Student: The target is an ATPase (AAA superfamily)-like protein from Bifidobacterium: MESADQLFTSQYRGNLYENMVVVEIVKRYQALGREPKLFYWRDSNKKEIDLIIEKGGRPLYAVEVKSSSSFNPKSFEILEDLAPDFGLPVDNRFVVYGGDESFATSHGQVIGITDLGRLVG

The starting nanobody, numbered sequentially, is: QVQLQESGGGSVQPGGSLTLSCAASGYDSRITHMGWFRQAPGKENEGVAAIRTRDGSPTYADSVKGRFTISRDNAKDTVYLRMNSLKPEDTAIYYCASKESYSGRINLWHYWGQGTQVTVSS

Computed backbone of the complex, before any changes:
């Protein structure tokens, strides 16, 4: 017998753009026969990382999702604050946004919506 | 890719009844549940009812138990929410959603419909 609380609680139901991006990432892993290990992080000061991808029991990537088609460099601020606590270097910090171009910055990787395969580690 | 389309919303007086339908196209054998969420003005999205696809087992939020019934047709591509004894607090946009098999740590509802309005007022 399933608990209603466990079945209905979803960290992404309040932001359907984030939900869509997370689902797409899951689908890309599953297309390769893998089940990704994902979690949402929120600390005691209510700072949040939208998505952490694990591999081998350890954090691999930290991801922030923005729906804007224009990249905003401030989108990396929370990753710079929190990702070191997960042992994640700059190259493993990602901002997914609504635009088409993907590129590296000194703060991490910027991924357009068509390049989500970069998040399959 | 599963696409979900809700129908059957409308206005009704307190104590009335409505039945919502959700048609799924592009059905995926990985679907484990289909269900309904709702969002009232100024409130967070909340779960209402879900049906497990393998055996038809329903799950209800406490606020709707005994008043709402979720069911699924024999072709397994349409889910219904029969809503009886409707109250003003049931007023919301109702969203159909489907959940697929996924073994990760997060609880994820994979696909969502566009929503249908239910209004309960005198």
């Amino acid at each position: 017998m399933e608990s209603a609380d466990q079945l209905f609680t979803s960290q992404y139901r309040g932001n359907l753009y984030e939900n869509m991006v997370v689902v797409e990432i899951v689908k890309r892993y599953q297309a390769l026969g893998r089940e990704p290990k994902l979690f949402y992080w929120r600390d005691s000061n209510k700072k949040e990382i939208d998505l952490i991808i694990e591999k081998g029991g350890r954090p691999l990537y930290a991801v922030e999702v923005k729906s804007s088609s224009s990249f905003n460099p401030k989108s990396f601020e929370i990753l710079e604050d929190l990702a070191p606590d997960f042992g994640l270097p700059v190259d493993n910090r990602f901002v997914v946004y609504g635009g088409d171009e993907s590129f590296a910055t000194s703060h991490g990787q910027v991924i357009g919506i068509t390049d989500l395969g970069r998040l399959v580690g | 890719q599963v696409q979900l389309q809700e129908s059957g919303g409308g206005s009704v007086q307190p104590g009335g009844s409505l039945t919502l339908s959700c048609a799924a196209s592009g059905y995926d054998s990985r679907i484990t549940h289909m269900g309904w969420f709702r969002q009232a003005p100024g409130k967070e999205n909340e779960g209402v009812a879900a049906i497990r696809t393998r055996d038809g087992s329903p799950t209800y939020a406490d606020s709707v138990k005994g008043r709402f019934t979720i069911s699924r047709d024999n072709a397994k591509d349409t889910v219904y929410l029969r809503m009886n004894s409707l109250k003003p607090e049931d007023t919301a946009i109702y969203y159909c959603a489907s959940k697929e098999s996924y073994s990760g740590r997060i609880n994820l509802w994979h696909y969502w419909g566009q929503g249908t309005q239910v209004t309960v007022s005198s």

Tutor: Every structure and binding outcome here comes from computation rather than experiment.

Student: What does p.Lys99Val do in the first round?

Tutor: It is predicted to bind far worse. Lys99, in the binder's CDR3, rests against target Leu7, and with valine no reliable pose emerges. A short side chain branched near the backbone may fit this spot badly.

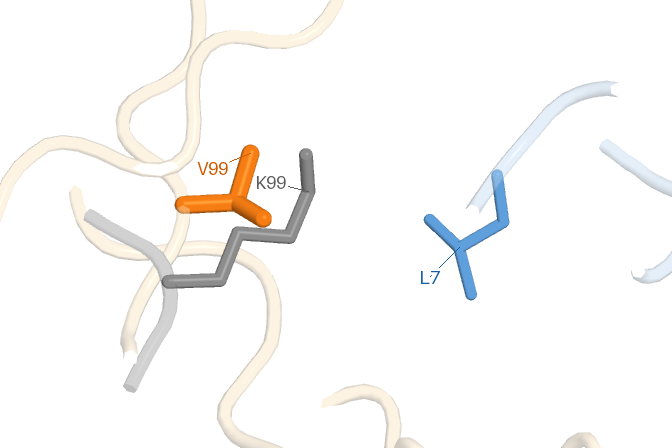
Close-up of p.Lys99Val beside target Leu7, with the old side chain gray, the new one orange and target residues blue. Each close-up shows one of several predicted models, with close polar atoms joined by dashes; the text goes by what most predictions agree on, which may be fewer bonds.

Student: How about p.Glu100Tyr, p.Tyr102Phe and p.His110Leu together, all in CDR3?

Tutor: The calculation strongly disfavors them. In the parent sequence, Glu100 pairs with target Lys27, Tyr102 hydrogen-bonds to the backbone of target Pro36, and His110 touches target Val23. The replacements can make neither polar link, but without a dependable pose no single substitution can be blamed.

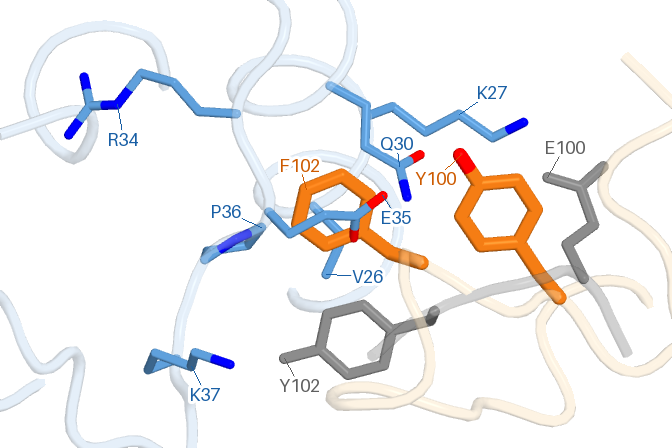
The variant's p.Tyr102Phe and p.Glu100Tyr, overlaid on the earlier pose near target Val26, Lys27 and Pro36.

Student: And p.Asn107Ser?

Tutor: That is a poorer predicted binder. Asn107, in CDR3, hydrogen-bonds to the target backbone at Gln6, Leu7, Thr9 and Ser10. Serine keeps only the Leu7 bond, probably because a short hydroxyl cannot bridge what an amide can. The binder's framework also loses contacts with target Arg13.

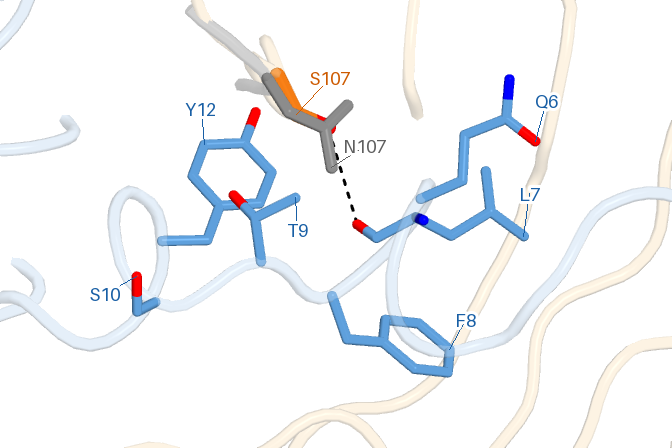
Position 107 with p.Asn107Ser, beside target residues Gln6 to Ser10.

Student: What about its neighbor, with p.Leu108Tyr?

Tutor: Predicted binding is much worse. Leu108 sits against Val22 and Val23 on a target helix, whereas the tyrosine variant finds no convincing placement. A large ring with a polar tip may not suit that greasy surface.

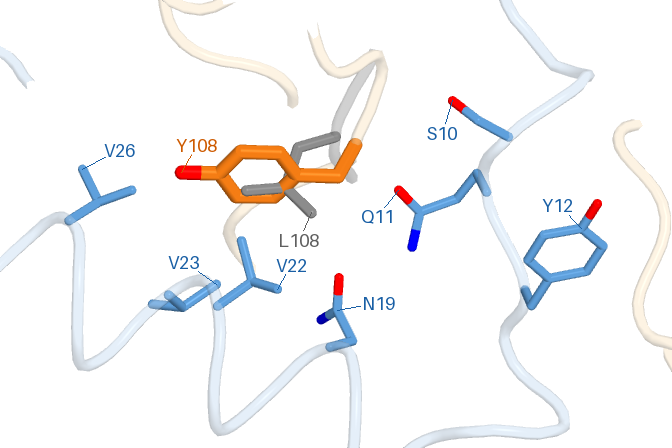
A view of p.Leu108Tyr with target Tyr12, Val22 and Val23.

Student: Suppose we combine p.Thr32Ile, p.Tyr102Phe and p.His110Phe.

Tutor: This variant is predicted to bind better, and it becomes the parent sequence. Phe110 extends histidine's contact with target Val23 to Val26 and Lys27, plausibly because a nonpolar ring suits that helix face. Phe102 keeps target Val26 but gives up Pro36 and Leu38. Position 32, in CDR1, has no steady contact either way. The pose also shifts, bringing framework Phe37 and Asn45 onto target Leu16, so the credit belongs to the set.

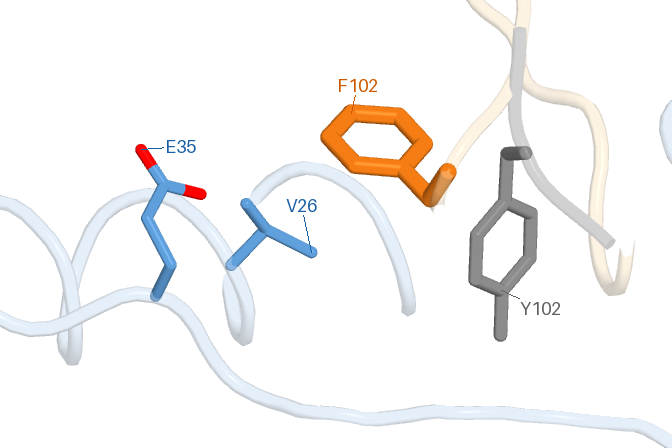
The site of p.Tyr102Phe near target Val26 and Glu35, with the old binder overlaid on the new pose.

Student: What happens with p.Leu108Lys?

Tutor: It is heavily disfavored by the calculation. Leu108 now lies against target Asn19, Val22 and Val23, and lysine leaves no trustworthy pose. Burying a charge beside valines is probably costly. Together with tyrosine, this suggests a need for a compact, nonpolar side chain.

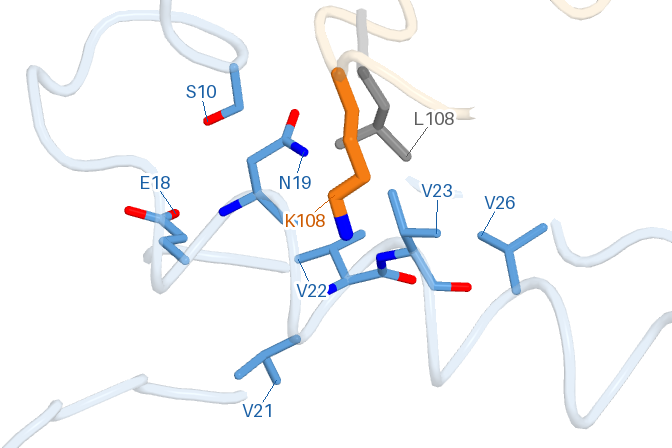
The variant's p.Leu108Lys, superimposed on the earlier pose near target Asn19, Val22 and Val23.

Student: And p.Arg30Asp, in CDR1?

Tutor: The result is a far poorer predicted binder. Arg30 forms a salt bridge with Glu35 in a target loop. Aspartate removes the positive partner and may repel the glutamate, and the model cannot settle on a pose.

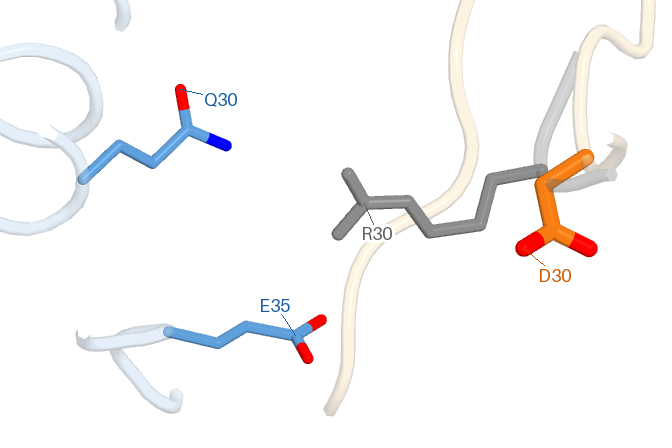
Close-up of p.Arg30Asp with target Gln30 and Glu35.

Student: How do p.Ala50Val, p.Ile106Leu and p.Phe110Tyr fare together?

Tutor: They are predicted to bind much worse. Tyr110 gains a hydrogen bond to target Gln30 but loses Lys27. In CDR2, Val50 keeps target Phe8 but loses Leu7, while Leu106 touches target Leu38 as isoleucine does. Binder His33 and Trp109 also lose their links to Leu7. Loosening around that leucine may outweigh the new bond, though the substitutions cannot be separated.

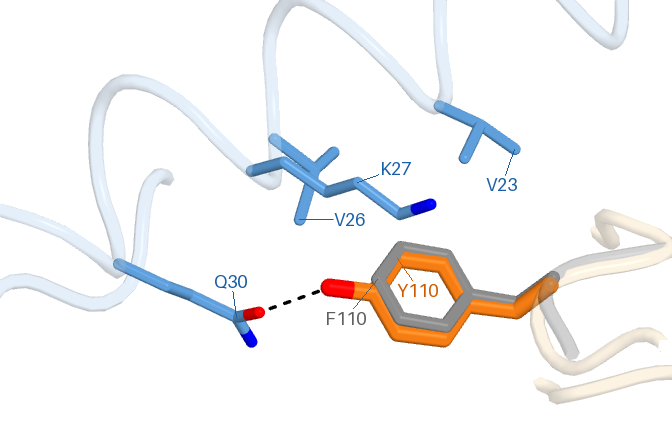
Position 110 with p.Phe110Tyr, beside target Val23, Val26, Lys27 and Gln30.

Student: What about p.Phe110Ile alone?

Tutor: The calculation disfavors it sharply. Phe110 spans target Val23, Val26 and Lys27, while isoleucine yields no reliable pose. Both are hydrophobic, so the ring's reach and flat shape probably matter.

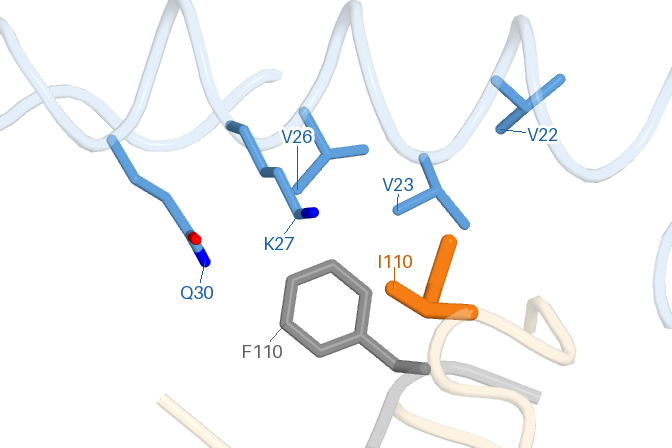
A view of p.Phe110Ile with target Val23, Val26 and Lys27.

Student: What does p.Lys99Leu do?

Tutor: It gives a better predicted binder and is carried forward. In the parent sequence, Lys99 makes a salt bridge with target Glu2 and hydrogen bonds to the backbone of Leu7 and Thr9. Leucine gives these up and only grazes Leu7, so the contacts do not explain the gain. Perhaps it avoids burying a charge while fitting better than valine, which branches closer to the backbone, although valine was tried in a different parent sequence.

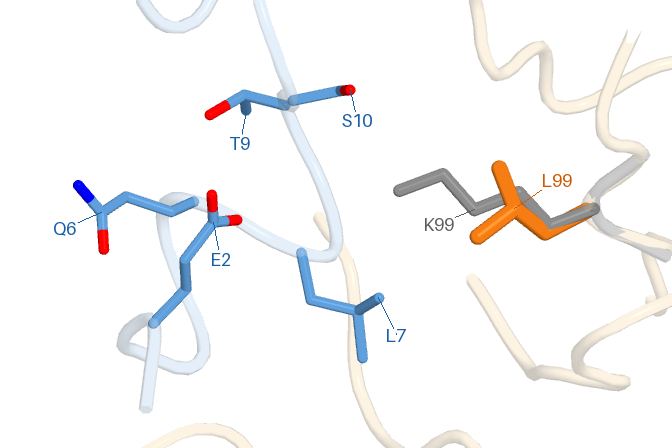
The site of p.Lys99Leu with target Glu2, Leu7 and Thr9.

Student: And the combination of p.Arg52Lys, p.Thr53Ile and p.Ile106Leu?

Tutor: That one is predicted to bind worse. CDR2 positions 52 and 53 have no lasting target contact before or after. Leu106 keeps target Gln11 and Leu38 but trades Phe39 for Tyr12, and binder Arg105 loses its salt bridge with target Glu54. A weaker hold on the target's strands may be responsible, but no substitution is isolated.

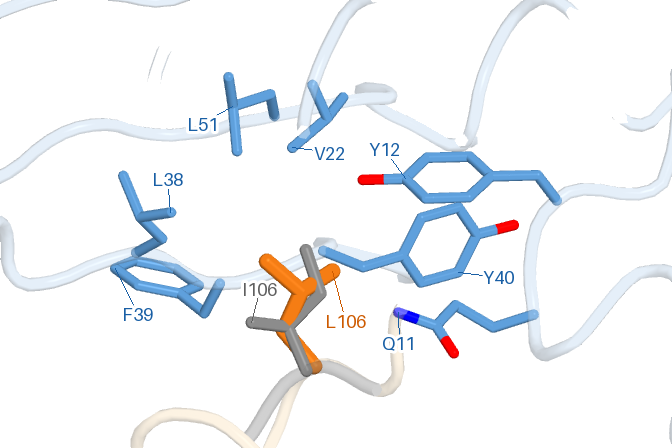
Close-up of p.Ile106Leu among target Gln11, Tyr12, Leu38 and Phe39.

Student: What about p.Leu108Phe, p.Trp109Ile and p.Phe110Met?

Tutor: They make a much poorer predicted binder, with no credible pose. In the parent sequence, Leu108 and Phe110 cover the target's helical valines, while Trp109 lies against target Phe8 and hydrogen-bonds to the Leu7 backbone and to Asn19. Isoleucine lacks tryptophan's ring NH, and all three shapes change, so staying hydrophobic appears insufficient.

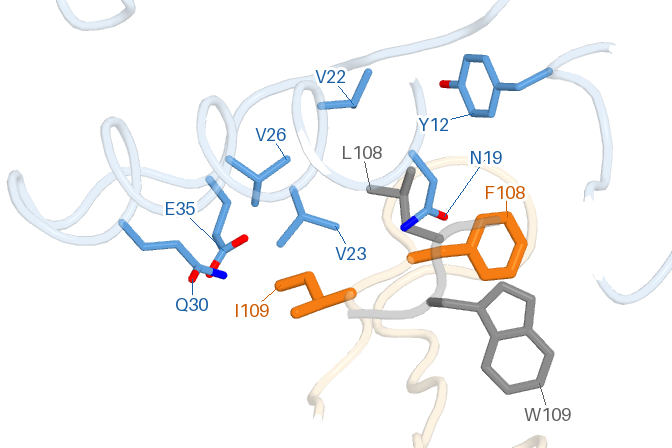
The variant's p.Leu108Phe and p.Trp109Ile, overlaid on the earlier pose near target Tyr12, Asn19, Val22 and Val23.

Student: How does p.Ser103Gly fare?

Tutor: It is strongly disfavored by the calculation, and its placement is uncertain. Ser103 has no steady target contact, so the interface offers no explanation. Glycine might make CDR3 too flexible.

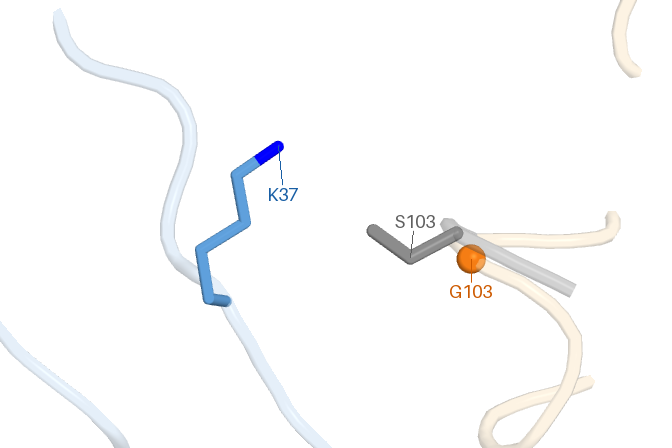
The variant's p.Ser103Gly, superimposed on the earlier pose near target Lys37.

Student: And p.Leu99Tyr with p.Phe102His and p.Phe110Tyr?

Tutor: Predicted binding is far worse, again without a dependable pose. In the parent sequence, Leu99 brushes target Leu7 and both phenylalanines touch target Val26. Each substitution adds polarity beside a nonpolar surface, which may be the trouble, but their individual shares are unknown.

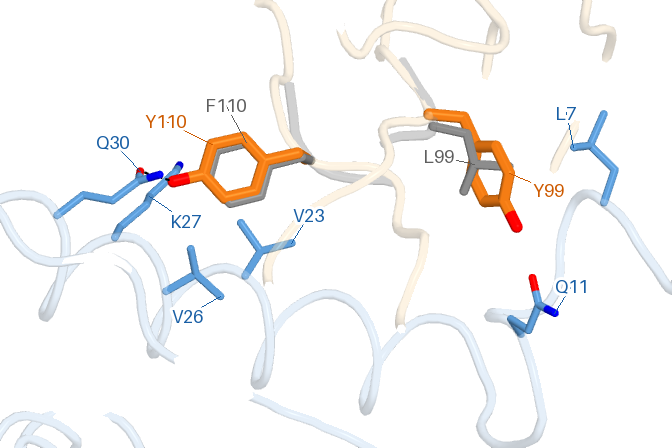
A view of p.Phe110Tyr and p.Leu99Tyr with target Leu7, Val23, Val26 and Lys27.

Student: What happens with p.Arg30Ala?

Tutor: It is predicted to bind far worse. The salt bridge with target Glu35 disappears, alanine makes no steady contact, and the pose shifts. Since a neutral residue fares badly as well as aspartate, losing arginine's charge pairing probably matters in itself.

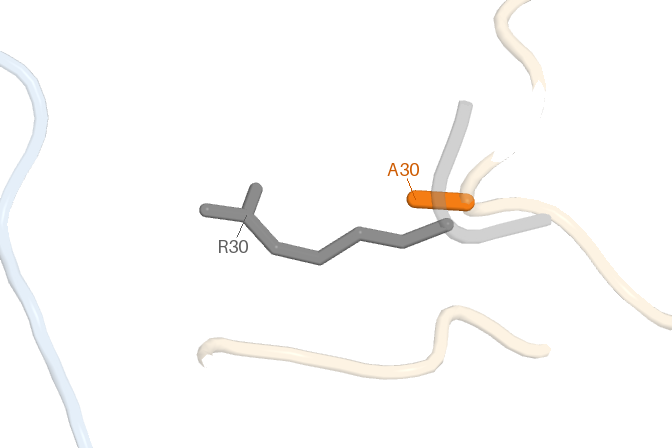
The site of p.Arg30Ala, with the old binder overlaid on the new pose and no target residue close enough to be drawn.

Student: Which design is best overall?

Tutor: The one carrying p.Thr32Ile, p.Lys99Leu, p.Tyr102Phe and p.His110Phe. It is predicted to bind far better than the start, with moderate confidence in the modelled interface.

Its sequence is: QVQLQESGGGSVQPGGSLTLSCAASGYDSRIIHMGWFRQAPGKENEGVAAIRTRDGSPTYADSVKGRFTISRDNAKDTVYLRMNSLKPEDTAIYYCASLESFSGRINLWFYWGQGTQVTVSS

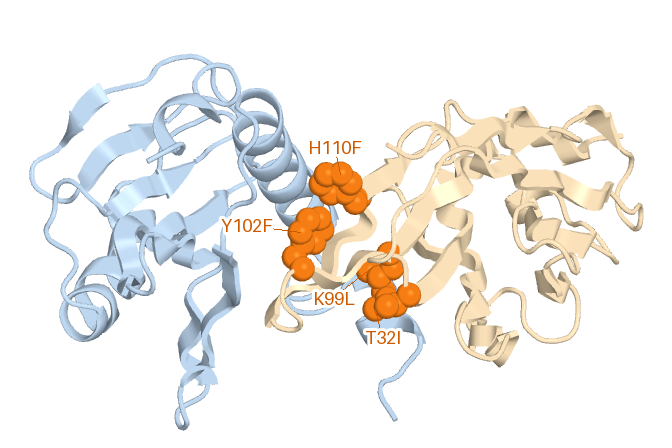
The whole final complex, with the target pale blue, the binder pale orange and side chains that differ from the start as orange spheres.

Student: So what does this target want from a binder?

Tutor: The predictions favor a closely fitted, nonpolar CDR3. Binder Leu108 and Phe110, joined by Phe102, cover the target helix bearing Val22, Val23 and Val26. Trp109 lies against target Phe8, and framework Phe37 and Trp112 meet target Leu16. Ile106 rests on the strand at target Leu38 and Phe39. Around this core, the predictions favor Arg30 opposite target Glu35, and the best design also pairs Arg105 with target Glu54.

At binder position 99 they prefer leucine, at 107 asparagine over serine, and at 103 serine over glycine. They argue against lysine or tyrosine at 108, isoleucine in place of the ring at 110, valine at 99 and giving up the arginine at 30. Preferences at 32, 102, 106 and 109 are less certain, because those positions change only alongside others.